# Tuning a nanobody against regulatory protein Spx

An arginine on a loop of Spx, a regulatory protein from Alphaproteobacteria, stands out at this site, with the starting nanobody's CDR3 touching both its side chain and its backbone. More arginines and lysines lie nearby. Every structure and outcome here is computed, with no affinity measurements behind them.

Target, possibly one domain of the protein: MITVYGLKNCDTCRKAMKWLDEQGLRHQFIDVRKDGVEEADITRWIDAVGWETLLNKRGTTWRGLGDAVKESTNESTAAALMAAHPALIKRPVFEMNGRVVVGFRDEQRRLLEDG

Starting nanobody: QVQLQESGGGLVQAGGSLRLSCAASGSIFRSNDIGWYRQAPGKEREFVAGIDDIGWPIYADSVKGRFTISRDNAKNTVYLQMNSLKPEDTAVYYCAVGEDWGQGYDSRSPEFVDYWGQGTQVTVSS

Numbering runs sequentially along each chain, without an antibody scheme. Swaps are always in the nanobody, and each variant is compared with the reference, the best design so far.

## Aspartate 53 to asparagine, arginine 108 to glycine

Asp53 in CDR2 forms salt bridges with target Arg105 and Arg109, close to target Asp106. Arg108 in CDR3 pairs with target Asp11. The variant is expected to be a much weaker binder. It has no reliable pose, plausibly because both swaps remove paired charges.

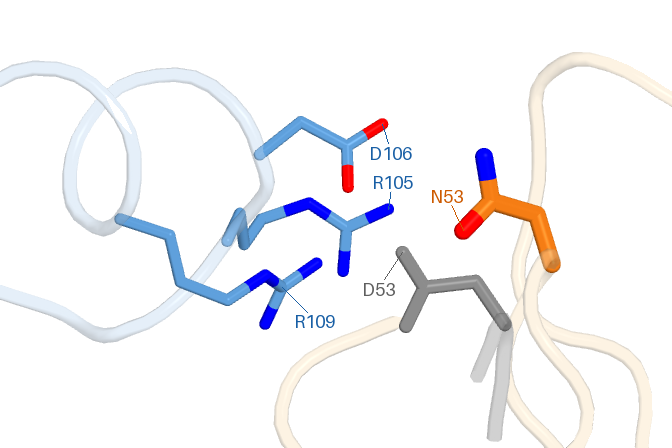
Aspartate 53 to asparagine near target Arg105, Asp106 and Arg109, with the old side chain gray, the new one orange and target residues blue. Each close-up shows one of several predicted models, with close polar atoms joined by dashes; only those that persist from model to model count as bonds in the text.

## Glutamate 99 to serine, aspartate 106 to tyrosine

In CDR3, Glu99 rests against target Arg58, the loop arginine, and Asp106 against target Thr60. The calculation strongly disfavors this pair and cannot place the nanobody confidently. Two negative charges disappear from a basic site, and tyrosine may be too bulky.

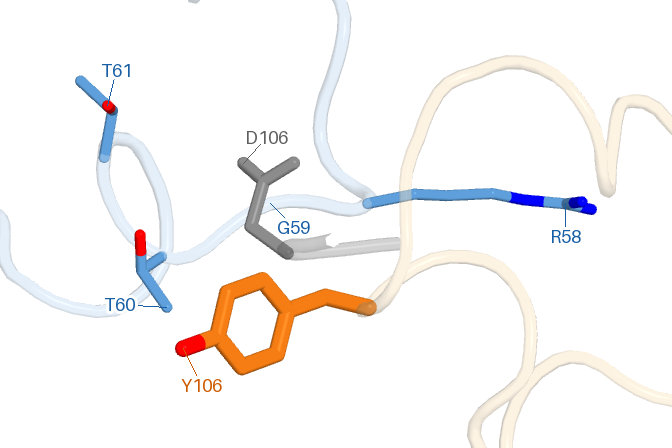
Aspartate 106 to tyrosine beside target Arg58, Gly59, Thr60 and Thr61.

## Isoleucine 58 to valine, glycine 102 to glutamate

Ile58 in CDR2 touches target Asp11, while Gly102 in CDR3 hydrogen-bonds to the backbone of target Asp11 and Thr12. These swaps are expected to reduce affinity sharply, and the pose is uncertain. Such a close backbone approach may leave no room for a side chain.

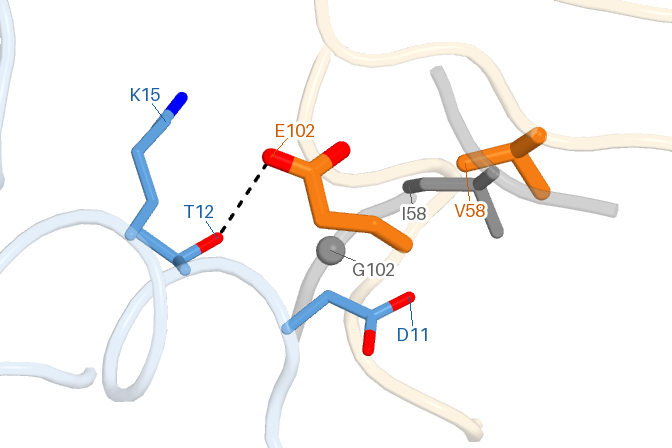
Isoleucine 58 to valine and glycine 102 to glutamate near target Asp11, Thr12 and Lys15.

## Aspartate 53 to asparagine, phenylalanine 112 to aspartate

Asp53 bridges target Arg105 and Arg109. Phe112 in CDR3 lies across target Arg58, Gly59, Thr60 and Arg63, its backbone hydrogen-bonding to Arg58. The modelled interaction gets much weaker, with no dependable pose. Aspartate probably cannot replace the ring's broad surface, though neutralizing position 53 could also be responsible.

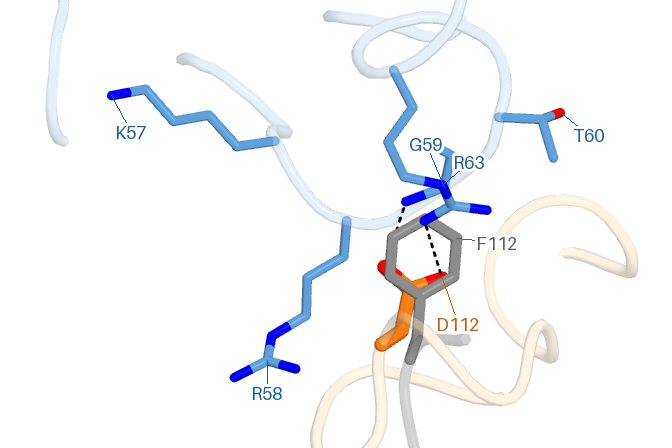
Phenylalanine 112 to aspartate beside target Lys57 through Thr60 and Arg63.

## Isoleucine 54 to leucine, phenylalanine 112 to proline

Ile54 in CDR2 only grazes target Lys15 and Arg109, whereas Phe112 covers the target's Arg58 loop. A far weaker binder is expected, and no clear pose emerges. Proline is the likelier cause, since it lacks both the ring and a backbone NH.

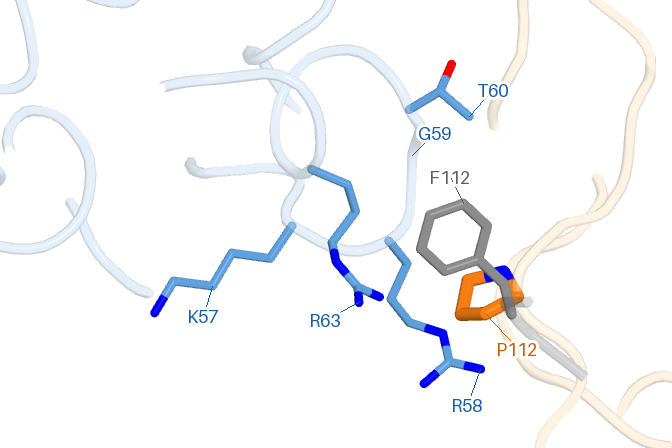
Phenylalanine 112 to proline, overlaid on the reference pose, with target Lys57 through Thr60 and Arg63.

## Glutamate 99 to glutamine, phenylalanine 112 to tyrosine

Glu99 and Phe112 both lean on target Arg58. The variant is disfavored by the calculation, though less severely than the preceding ones. Its pose is also uncertain. Keeping similar shapes may soften the loss, which could stem from the missing charge or the added hydroxyl.

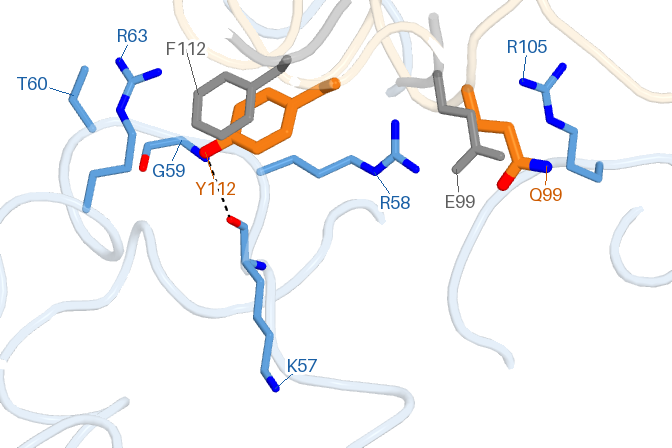
Glutamate 99 to glutamine and phenylalanine 112 to tyrosine near target Arg58, Thr60, Arg63 and Arg105.

## Aspartate 33 to valine, aspartate 53 to serine

Asp33 in CDR1 and Asp53 both pair with target Arg105, and Asp53 also reaches target Arg109. The swaps are expected to reduce affinity greatly. The nanobody has no settled placement, probably because these arginines lose their acidic partners.

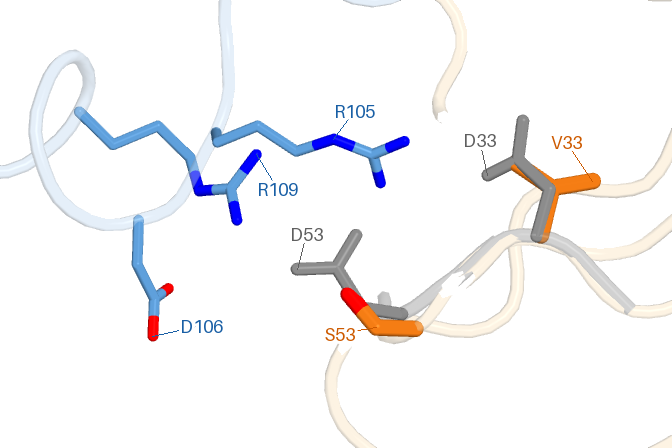
Aspartate 33 to valine and aspartate 53 to serine, overlaid on the reference pose, with target Arg105, Asp106 and Arg109.

## Glycine 102 to lysine, aspartate 114 to tyrosine

Gly102 bonds to the backbone of target Asp11 and Thr12, and Asp114 in CDR3 forms a salt bridge with target Arg58. The modelled interaction weakens greatly, leaving no trustworthy pose. Lysine may crowd the backbone contact, while tyrosine gives up a charge pair.

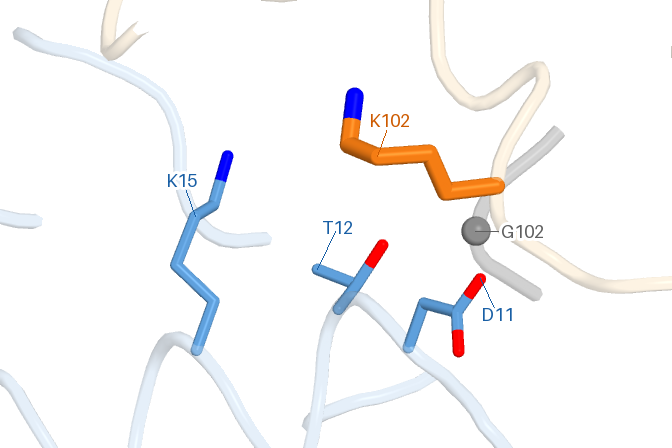
Glycine 102 to lysine beside target Asp11, Thr12 and Lys15.

## Aspartate 33 to tyrosine, glutamate 111 to arginine

Asp33 pairs with target Arg105, and Glu111 in CDR3 with target Arg63. This combination is heavily disfavored by the calculation, and its pose is unresolved. Neither replacement can keep its salt bridge, and Arg111 would probably repel the target arginine.

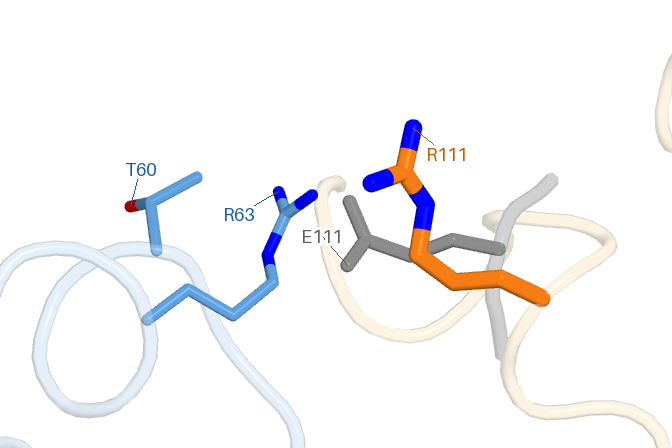
Glutamate 111 to arginine near target Thr60 and Arg63.

## Glutamate 99 to aspartate, aspartate 106 to asparagine

Glu99 touches target Arg58 without a salt bridge, and the nanobody's Asp106 touches target Thr60. The variant is expected to be a much stronger binder, and it becomes the reference with both swaps.

Asp99 adds a salt bridge with target Arg58 and a hydrogen bond from its backbone to target Arg105. Asn106 now hydrogen-bonds to target Thr60. Elsewhere, the nanobody's Asp100 touches and hydrogen-bonds to target Thr12, and Asp53 is no longer close to the like charge of target Asp106. Gly102 loses a bond to target Thr12, and Ser107 loses its bond to target Arg58. The shorter acid may position its charge better, although neither swap is tested alone.

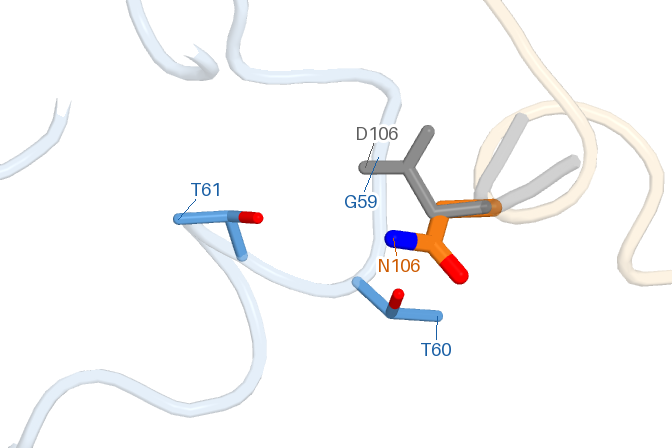
Aspartate 106 to asparagine beside target Gly59, Thr60 and Thr61.

## Glycine 98 to glutamate, asparagine 106 to leucine

Gly98 in CDR3 just brushes target Arg105, and Asn106 hydrogen-bonds to target Thr60. Affinity is expected to fall steeply, and no pose is convincing. Leucine's side chain cannot hydrogen-bond, and glutamate may not fit where glycine sits.

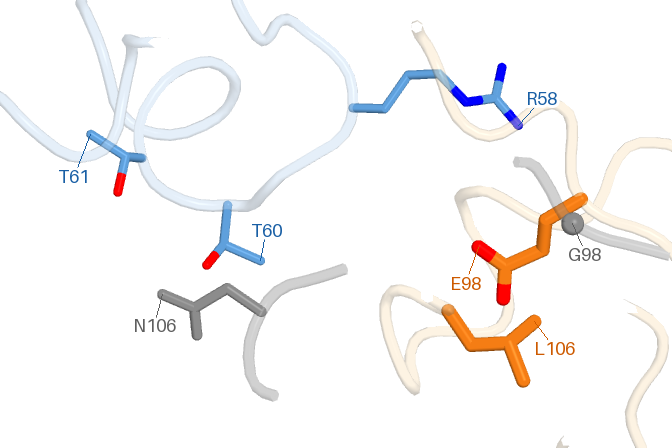
Glycine 98 to glutamate and asparagine 106 to leucine, overlaid on the reference pose, with target Arg58, Thr60 and Thr61.

## Aspartate 52 to tryptophan, glutamate 111 to tryptophan

Asp52 in CDR2 forms a salt bridge with target Lys15, as Glu111 does with target Arg63. The modelled interaction becomes far weaker and the placement unreliable. Large neutral rings seem poor substitutes for these charge pairs.

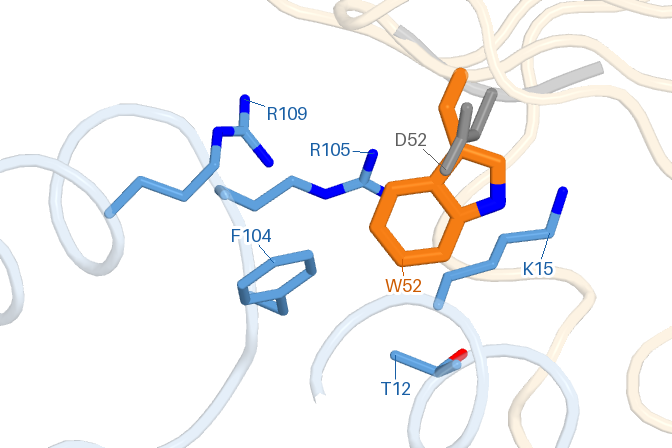
Aspartate 52 to tryptophan among target Thr12, Lys15, Phe104, Arg105 and Arg109.

## Isoleucine 54 to glutamate, glutamate 111 to alanine

Ile54 now skims target Phe104 and Arg109, while Glu111 pairs with target Arg63. The calculation strongly disfavors the variant and yields no firm pose. An acid added elsewhere apparently cannot offset the lost salt bridge, and it may itself be unwelcome near target Asp106.

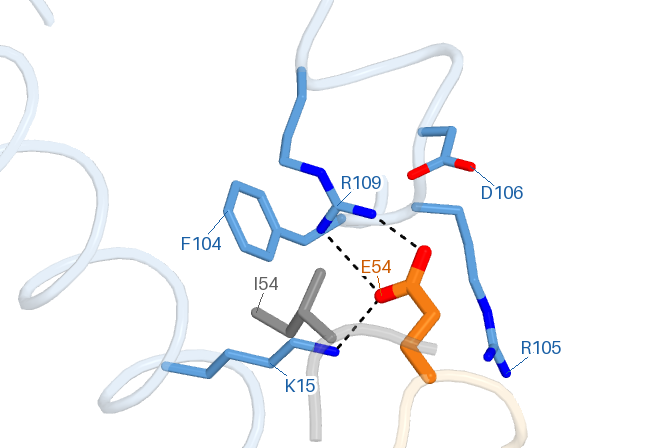
Isoleucine 54 to glutamate near target Lys15, Phe104, Arg105, Asp106 and Arg109.

## Serine 31 to phenylalanine, aspartate 114 to tyrosine

Ser31 in CDR1 makes only glancing contact with target Arg105, and Asp114 pairs with target Arg58. The variant is expected to be a much weaker binder.

Phe31 remains peripheral, and Tyr114 trades the salt bridge for a hydrogen bond. Gly102 regains a bond to target Thr12, while Phe112 slips off target Gly59. The lost charge is the likeliest cause, consistent with the earlier Tyr114 variant.

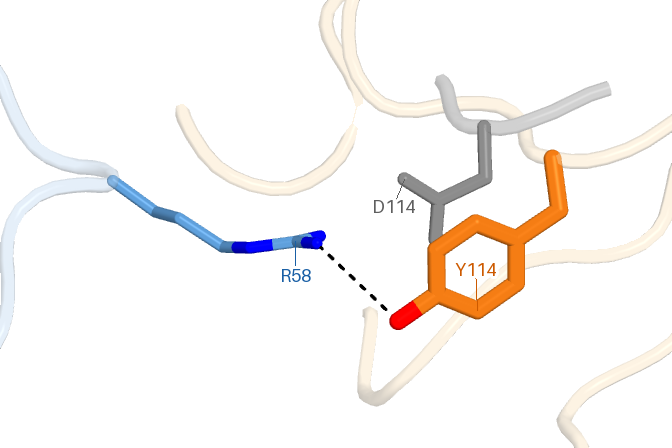
Aspartate 114 to tyrosine beside target Arg58.

## Aspartate 53 to valine, glycine 98 to valine

Asp53 bridges target Arg105 and Arg109, and Gly98 lightly touches that same Arg105. A large drop in affinity is expected, with the pose left in doubt. Every variant lacking Asp53 fares badly, suggesting that its charge matters, although each carries another swap.

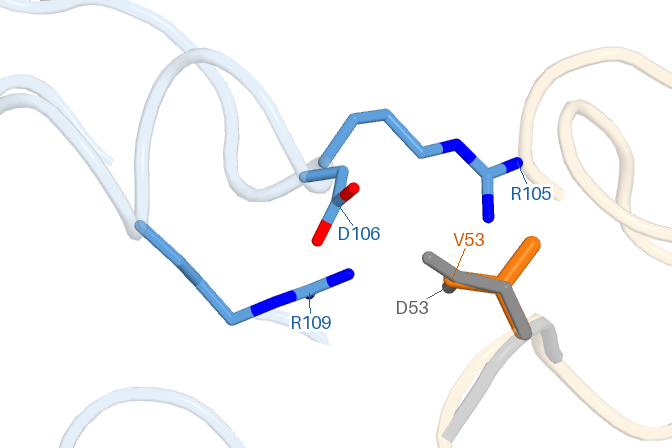
Aspartate 53 to valine, overlaid on the reference pose, with target Arg105, Asp106 and Arg109.

## Tyrosine 105 to lysine, asparagine 106 to aspartate

Tyr105 in CDR3 has no lasting target contact, while Asn106 touches and hydrogen-bonds to target Thr60. The swaps are expected to enhance affinity, and both enter the reference.

The restored Asp106 hydrogen-bonds to both the side chain and backbone of target Thr60, and also touches target Gly59. Phe112 gains contact with target Arg63. Lys105 makes no steady contact either, so the contacts cannot explain any contribution from it. Aspartate's success here hints that Asp99 drove the earlier gain.

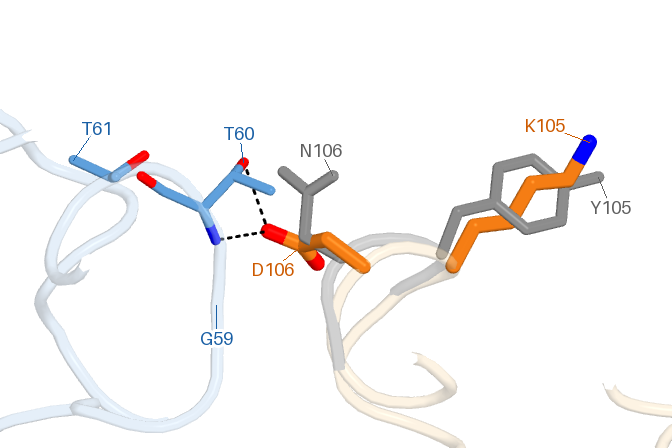
Tyrosine 105 to lysine and asparagine 106 to aspartate near target Gly59, Thr60 and Thr61.

## The resulting design and what Spx asks of a binder

The best design overall differs from the start by glutamate 99 to aspartate and tyrosine 105 to lysine. It is expected to be a much stronger binder, and its interface is modelled with confidence.

Final nanobody: QVQLQESGGGLVQAGGSLRLSCAASGSIFRSNDIGWYRQAPGKEREFVAGIDDIGWPIYADSVKGRFTISRDNAKNTVYLQMNSLKPEDTAVYYCAVGDDWGQGKDSRSPEFVDYWGQGTQVTVSS

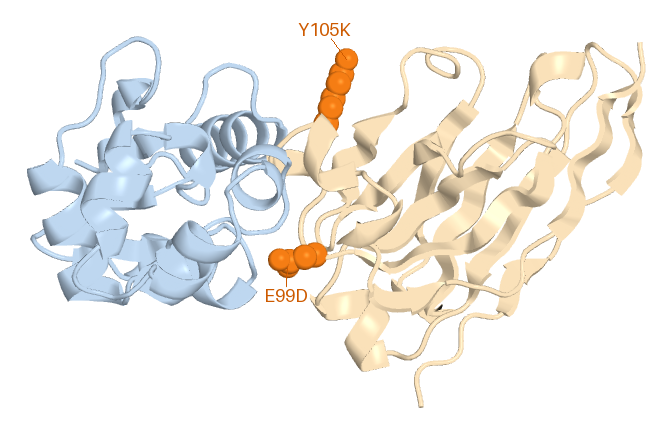
The final complex, with Spx pale blue, the nanobody pale orange and side chains that differ from the start as orange spheres.

The predictions favor well-placed acids facing the target's basic residues. Nanobody Asp33 and Asp53 meet Arg105, with Asp53 also reaching Arg109. Asp52 meets Lys15, Glu111 meets Arg63, and Asp99 and Asp114 meet Arg58. With the charges reversed, nanobody Arg108 pairs with target Asp11.

They also favor glycine at 102 for the backbone contact with target Asp11 and Thr12, phenylalanine at 112 over the target's Arg58 loop, and a small polar residue at 106 beside target Thr60. Nanobody Trp56, Ile58, Asp100 and Gln103 add further contacts, though their individual importance is untested.

Since all swaps come in pairs, these position-specific lessons are inferences. The calculations argue against neutralizing or reversing paired charges, adding side chains at glycines 98 and 102, replacing Phe112, or putting a large hydrophobic residue at 106.